# Mutating a nanobody against an Aha1-like domain

The target is an Activator of Hsp90 ATPase homologue 1/2-like C-terminal domain-containing protein from the Bacteroidota/Chlorobiota group.

Target sequence: MSKTIIQDVLFKNTTPRELYDIYTDGKKHSIATGAPAEISPTEGSSYSAHSGYITGKNLQLIPDRLIVQSWRAQSWDAGDIDSTFIIYLEPIGSDVMLHAVHANVPDNAYDDIDAGWKKMYWEPFRLYLAGTPITKASM

Starting nanobody, numbered sequentially: QLQLVESGGGLVQAGGSMRLSCAASRNIDFGPVGWHRQAPGKQRELVAKIFFGRTDYADSVKGRFTISRDNTKNTVYLQMNSLKVEDTAVYYCAAELFSSDEFYWGQGTQVTVSS

Predicted complex (target, then binder):
């Protein structure tokens, strides 16, 4: 069985371009998340994040607006189809609402992946935007 | 809730090798998992941690210990090579579940390194 994660995340005092670039540029993505990522903003290209634990392809990219990716964790069975991850960026005055949809997420990973987007991406992205990227080890 | 069960400890000669296992009662793929140890009379210390594809080690074990996971079995391993008498301790597995913001600990397994 699978589920869909839906998150609407407000980022204060930023632009769609800034958020788009953090997610789609491998160096910025690596700094913001604190883990190596290899990503280029090219439709059809493969990407990896978190030292290769997450992999997929950039399926559709509309600069500063839309990111659609296939998304697979290293731990998933070879027979599992990839999940689909979507970011849509909505400017709201001087702020941005990031709309995230993560479809076809395995039931047994849903709660952890849902929390993981917040802890591993959105919170660190806010720190990155404030000039204080996260570098701490959890435990 | 999460249960962690360590196994693989025991007696080993200095210079030898040993592998510890930590079996989890559910998926732990999306949170940090680590090995800690506590020698008699000392505070518990982090030995090795795996967090997604990233590993971190205490300086005292770098190059000798390797943390890994079996993505298919909810199991994390600690491979300990070139063991020293000072590695003697109770070794604990620990994991964090992101959904609960809680840390969970196993019961511990004794490792004794003899000269």
């Amino acid at each position: 069985m699978s589920k869909t994660i839906i998150q609407d995340v407000l980022f204060k005092n930023t632009t769609p371009r800034e958020l788009y670039d953090i997610y789609t540029d491998g160096k910025k993505h690596s700094i913001a998340t604190g883990a190596p990522a290899e990503i280029s903003p090219t439709e059809g290209s493969s990407y990896s994040a978190h030292s290769g634990y997450i992999t997929g392809k950039n399926l559709q990219l509309i600069p500063d607006r839309l990111i659609v990716q296939s998304w697979r964790a290293q731990s998933w069975d070879a027979g599992d189809i990839d999940s689909t991850f979507i970011i849509y960026l909505e400017p709201i005055g001087s702020d941005v609402m990031l709309h995230a949809v993560h479809a076809n997420v395995p039931d047994n990973a849903y709660d952890d992946i849902d929390a993981g987007w917040k802890k591993m991406y959105w919170e660190p992205f806010r720190l990155y935007l404030a000039g204080t990227p996260i570098t701490k080890a959890s435990m | 809730q999460l249960q962690l069960v360590e196994s693989g400890g025991g007696l080993v000669q200095a210079g030898g090798s040993m592998r510890l296992s930590c079996a989890a009662s559910r998926n732990i793929d999306f949170g940090p998992v680590g090995w800690h140890r506590q020698a008699p009379g000392k505070q518990r210390e982090l030995v090795a941690k795996i967090f997604f594809g990233r590993t971190d080690y205490a300086d005292s074990v770098k190059g000798r210990f390797t943390i890994s996971r079996d993505n298919t079995k909810n199991t994390v391993y600690l491979q300990m090579n070139s063991l020293k008498v000072e590695d003697t301790a109770v070794y604990y597995c620990a994991a964090e579940l992101f959904s609960s913001d809680e840390f969970y600990w196993g019961q511990g397994t004794q490792v004794t390194v003899s000269s």

All structures here were modelled, and their binding effects were predicted rather than measured.

## 1. P32F/F98H

Predicted binding after P32F/F98H was worse than that of the starting nanobody, the initial reference. Binder Pro32 had made no stable contact, whereas Phe98 in CDR3 had rested against Gly116, Lys119 and Met120 on a target helix. A more polar histidine may suit that surface poorly, but the variant could not be placed reliably.

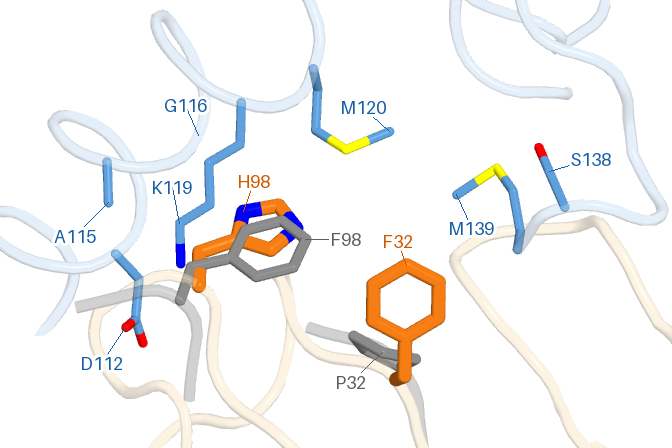
F98H and P32F near target Gly116, Met120 and Met139, with old side chains gray, new ones orange and target residues blue. In every panel, a dashed line is a polar contact in that particular model; the description keeps to bonds found in a majority of the models.

## 2. P32H/R54D

With P32H/R54D, modelled binding improved greatly, and this design became the reference. His32 in CDR1 reached target Ser138 and Met139, hydrogen-bonding to the latter's backbone. In CDR2, Asp54 bonded to target Ser51, replacing arginine's bond to the backbone of target Gly34. Either mutation could have driven the gain.

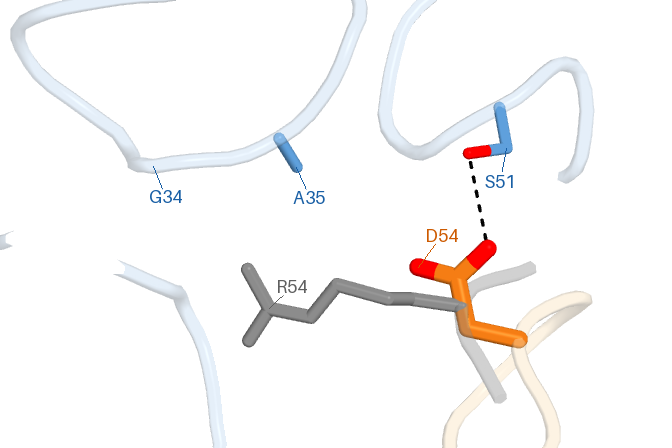
R54D beside target Gly34, Ala35 and Ser51.

## 3. F98Y/S100T

Carrying F98Y/S100T, the nanobody was predicted to bind far less readily. Tyr98 lost phenylalanine's contacts with target Asp112 and Gly116, and leaned on Lys119 without the earlier backbone hydrogen bond. Binder Thr100 found no lasting partner, where serine had grazed that lysine. Tyrosine's hydroxyl may be awkward against this helix.

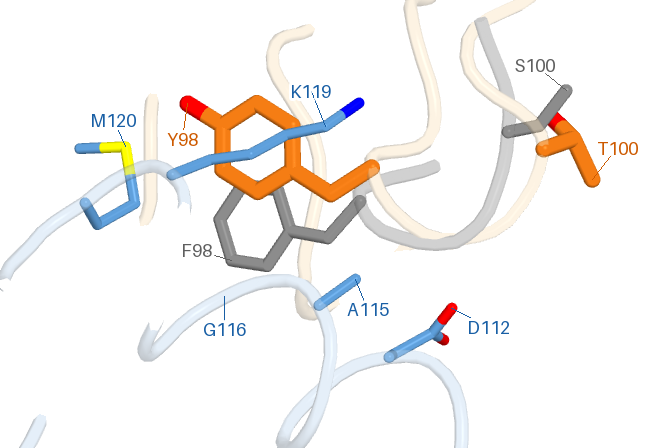
F98Y and S100T with target Asp112, Gly116, Lys119 and Met120.

## 4. H32P/F51L/D54N

The H32P/F51L/D54N variant's computed grip was looser than the reference's. Binder Pro32 still touched target Met139 but gave up Ser138 and the hydrogen bond, which proline cannot donate. In CDR2, Leu51 kept target Met120 but lost Ala137, while Asn54 preserved the bond to target Ser51. No single mutation could be blamed.

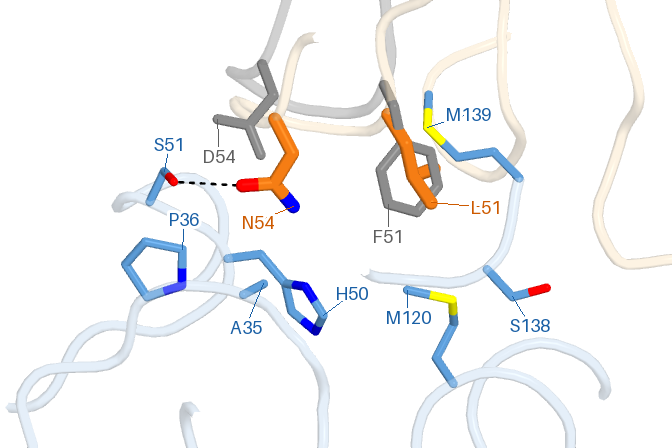
D54N and F51L near target His50, Ser51 and Met120.

## 5. F51L/E96M

After F51L/E96M, predicted binding improved, giving a new reference. Binder Met96 settled against target Met139, which glutamate had only brushed, and binder Leu51 this time kept target Ala137 but lost Met120. Pairing two nonpolar methionines plausibly helped, although the mutations were not separated.

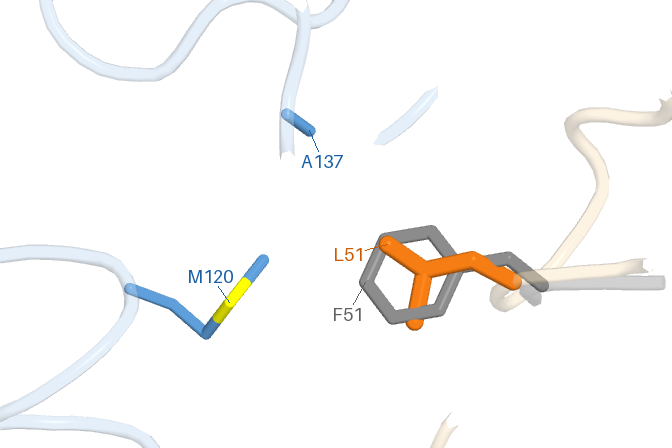
F51L beside target Met120 and Ala137.

## 6. H32V/F98R

For modelled binding, H32V/F98R was strongly detrimental. Binder Val32 lost histidine's contact with target Ser138, and Arg98 kept most of phenylalanine's partners except target Ala115. Putting a positive charge near target Lys119 and the nonpolar Met120 may have been costly.

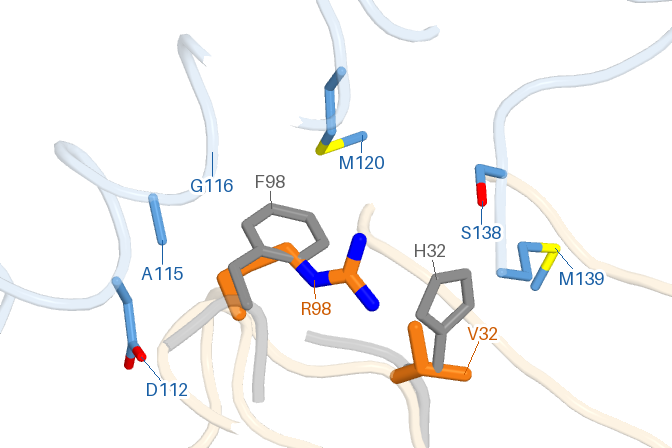
F98R and H32V with target Ala115, Met120, Ser138 and Met139.

## 7. H32W/F98Y

Expected binding after H32W/F98Y was far worse than that of the reference. Both new rings retained their predecessors' partners, so the local contacts did not explain the drop. Elsewhere, binder Phe30 left target Ala73, binder Leu51 left target Ala137, and binder Asp56 lost its salt bridge to target Lys136. The added bulk may have shifted the nanobody.

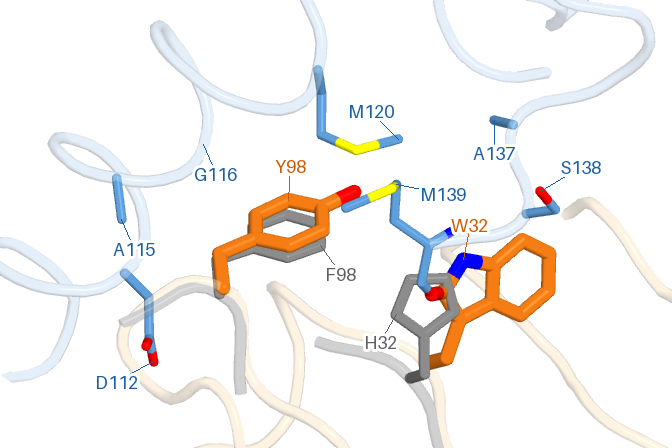
F98Y and H32W near target Gly116, Met120, Ala137 and Met139.

## 8. G31V/G53N

With G31V/G53N, computed binding improved, and both mutations were carried forward. Binder Gly53 had only skimmed target Tyr53. Asparagine lay against that ring and hydrogen-bonded to target Gln74 and the Ser51 backbone, a good use for an amide that both donates and accepts. Binder Val31 merely grazed target Asp112, making Asn53 the likelier contributor, though valine could also have stiffened CDR1.

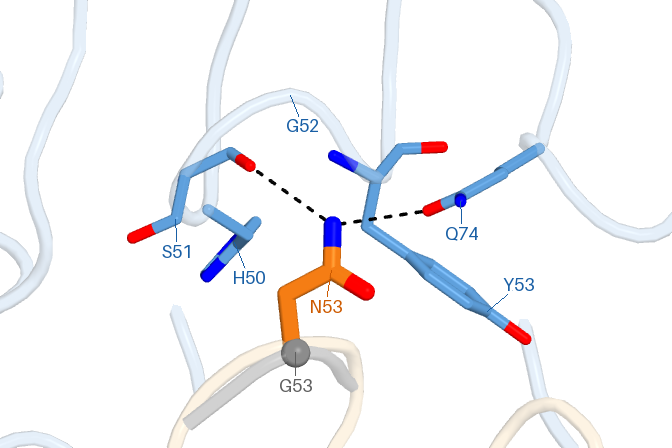
G53N among target Ser51, Tyr53 and Gln74.

## 9. F52L/M96E/F103I

Given F52L/M96E/F103I, the nanobody was predicted to bind about as before, so the reference stayed. Leu52 covered target His50 and Tyr53 just as phenylalanine had, suggesting that a ring was unnecessary. In CDR3, Glu96 and Ile103 only brushed target Met139, against which Phe103 had rested.

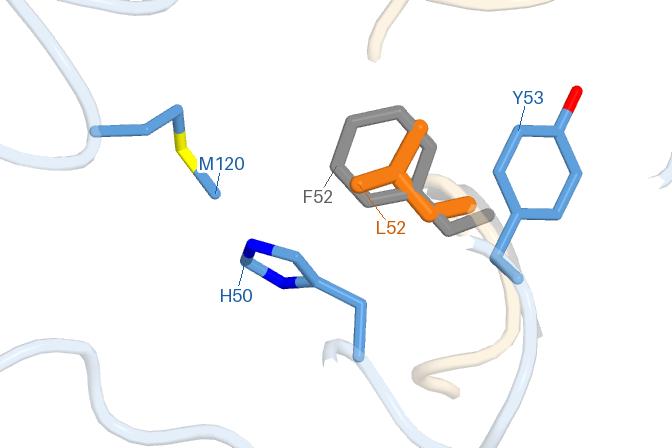
F52L beside target His50, Tyr53 and Met120.

## 10. F52S/F98Q

The F52S/F98Q variant's modelled grip was much looser. Binder Ser52 kept target Tyr53 but no longer reached His50, and binder Gln98 stopped packing against target Gly116 and Lys119, despite a backbone hydrogen bond to the lysine. Swapping both phenylalanines for polar residues probably sacrificed buried nonpolar surface.

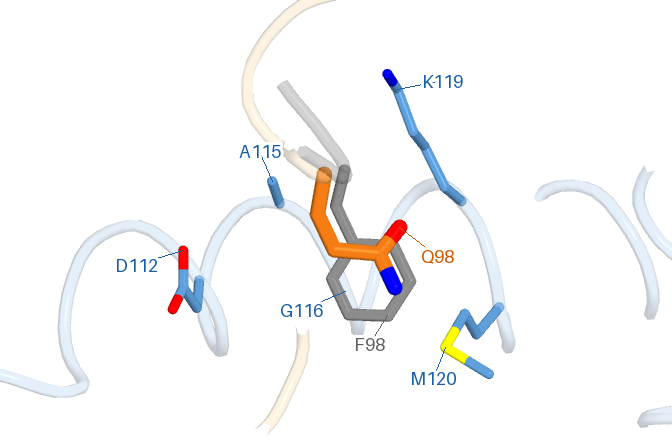
F98Q with target Ala115, Gly116, Lys119 and Met120.

## 11. D29I/A94D/D101G

After D29I/A94D/D101G, predicted binding deteriorated sharply. No dependable pose emerged, leaving only the old contacts as clues. Binder Asp29 had hydrogen-bonded to target Ser75, which an isoleucine side chain cannot do. The other mutations put a charge near target Met139 and removed one near target Lys119.

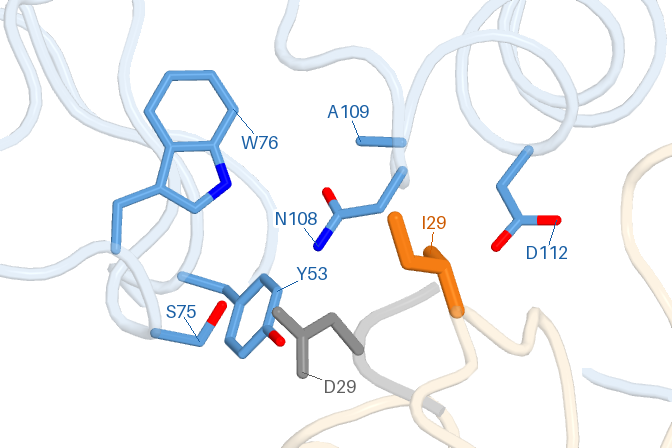
D29I overlaid on the reference pose, near target Tyr53 and Ser75.

## 12. L51N/F52L

L51N/F52L was highly detrimental to computed binding, and the variant's placement was uncertain. Binder Leu51 had sat against target Met120, a poor partner for a polar amide. Since F52L was tolerated in design 9, L51N was the likelier cause.

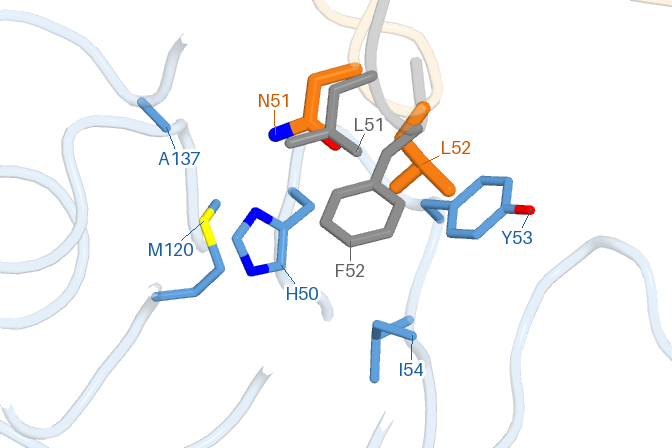
F52L and L51N overlaid on the reference pose, near target His50, Tyr53 and Met120.

## 13. M96E/F103I

Predicted binding after M96E/F103I was on par with that of the reference, which was retained. Binder Ile103 gave up phenylalanine's contact with target Met139. Binder Met96 no longer had a consistent partner, and glutamate only grazed that same target residue. Design 9 had fared similarly with F52L added, implying that F52L was roughly neutral in this setting.

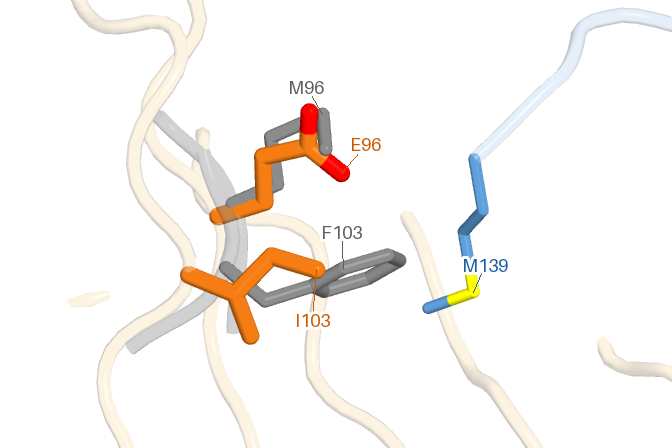
F103I and M96E beside target Met139.

## 14. H32P/F52L/F103I

With H32P/F52L/F103I, modelled binding improved, and this design became the reference. Binder Leu52 added target Met120 to its contacts with His50 and Tyr53, while binder Pro32 and Ile103 let go of the target's C-terminal tail. Binder Phe30 regained target Tyr53, and Asp54 moved its hydrogen bond from target Ser51 to His50.

Proline had also appeared in the weaker design 4, so its effect may depend on its neighbours. Here the combination perhaps seated the nanobody better around target His50 and Tyr53.

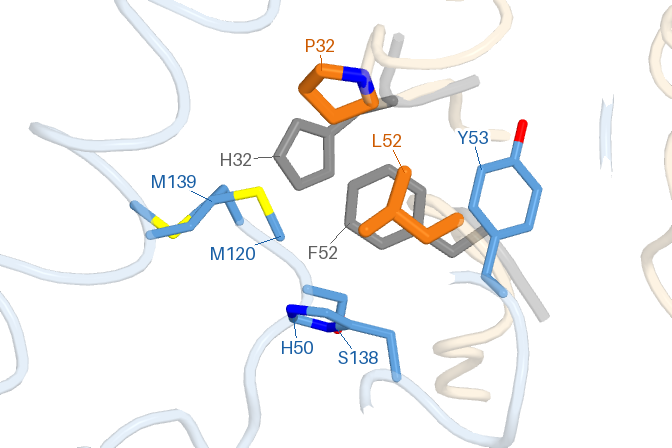
F52L and H32P with target His50, Tyr53, Met120 and Met139.

## 15. L52I/D101L

Bearing L52I/D101L, the nanobody was expected to bind much less readily, and its pose could not be established. D101L removed the charge behind a salt bridge to target Lys119. Isoleucine, which branches closer to the backbone, may also have fitted less well than leucine among target His50, Tyr53 and Met120.

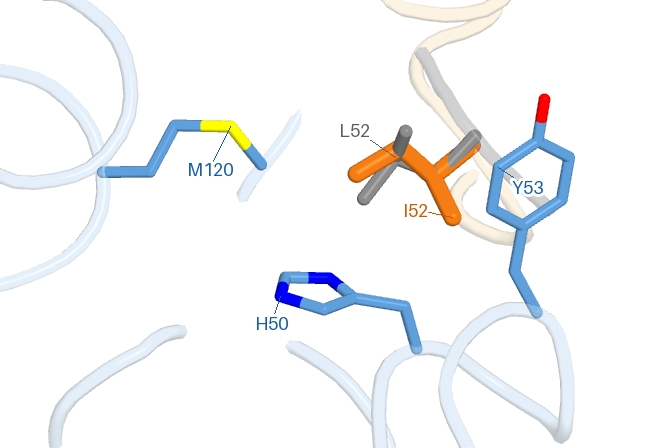
L52I overlaid on the reference pose, beside target His50, Tyr53 and Met120.

## 16. L52F/N53L

The L52F/N53L variant's predicted grip was looser than the reference's. Binder Leu53 still lay against target Ser51 and Tyr53 but lost asparagine's hydrogen bonds to Ser51 and Gln74. Binder Phe52 lost target Met120. Because phenylalanine and leucine had earlier seemed interchangeable there, the missing amide probably mattered more.

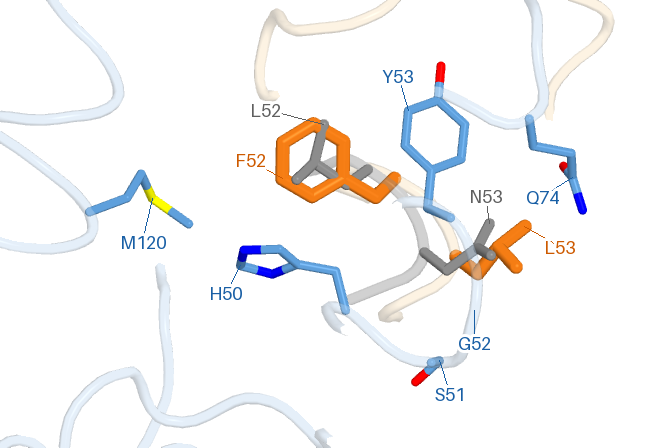
N53L and L52F near target Ser51, Tyr53, Gln74 and Met120.

## 17. D54M/S99Y

After D54M/S99Y, computed binding deteriorated greatly. Binder Asp54 had hydrogen-bonded to target His50, a role that methionine fills poorly. Binder Ser99 had lightly touched target Asp111 and Ala115, where a tyrosine might crowd the helix. Without a reliable pose, both explanations remained tentative.

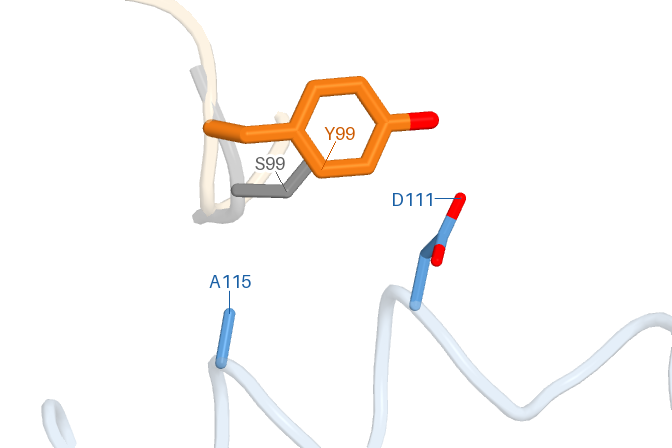
S99Y overlaid on the reference pose, beside target Asp111 and Ala115.

## What this target wants from a binder

Design 14 was the best overall, with a confidently modelled interface and far better predicted binding than the start. It differed from the start by G31V/F51L/F52L/G53N/R54D/E96M/F103I.

Its sequence: QLQLVESGGGLVQAGGSMRLSCAASRNIDFVPVGWHRQAPGKQRELVAKILLNDTDYADSVKGRFTISRDNTKNTVYLQMNSLKVEDTAVYYCAAMLFSSDEIYWGQGTQVTVSS

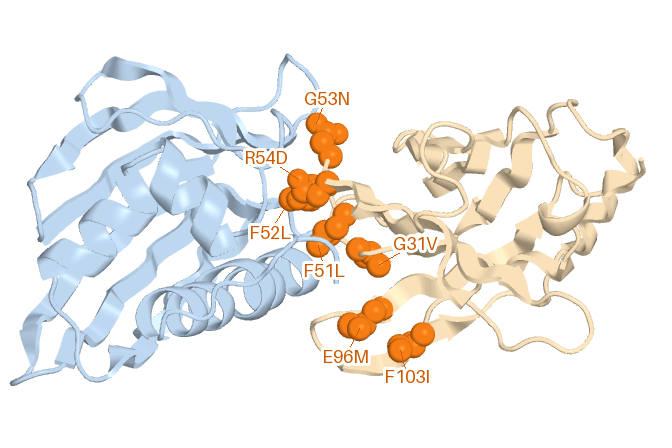
The whole final complex, with the target pale blue, the binder pale orange and side chains that differ from the start as orange spheres.

The predictions favor a nonpolar core. Binder Phe30 lies among target Tyr53, Trp71, Ala73, Ala109 and Ile113, and binder Phe98 covers target Ala115, Gly116, Lys119 and Met120. Binder positions 51 and 52 suit hydrophobic residues such as leucine, together meeting target His50, Tyr53 and Met120.

Around that core, they favor matched polar groups: binder Asn53 for target Ser51 and Gln74, binder Asp54 for target His50 or Ser51, and binder Asp29 for target Ser75. The binder's Arg26, Asp56 and Asp101 add salt bridges to target Asp112, Lys136 and Lys119, respectively. Contacts from binder positions 32 and 103 to the target's tail appear dispensable.

The predictions most consistently disfavor replacing binder Phe98: designs with histidine, tyrosine, arginine or glutamine there all lost ground, though each carried another mutation. With the same caveat, they argue against a polar residue at binder position 51, a bulky one at 99, and removing the polar side chains at 29, 53, 54 and 101.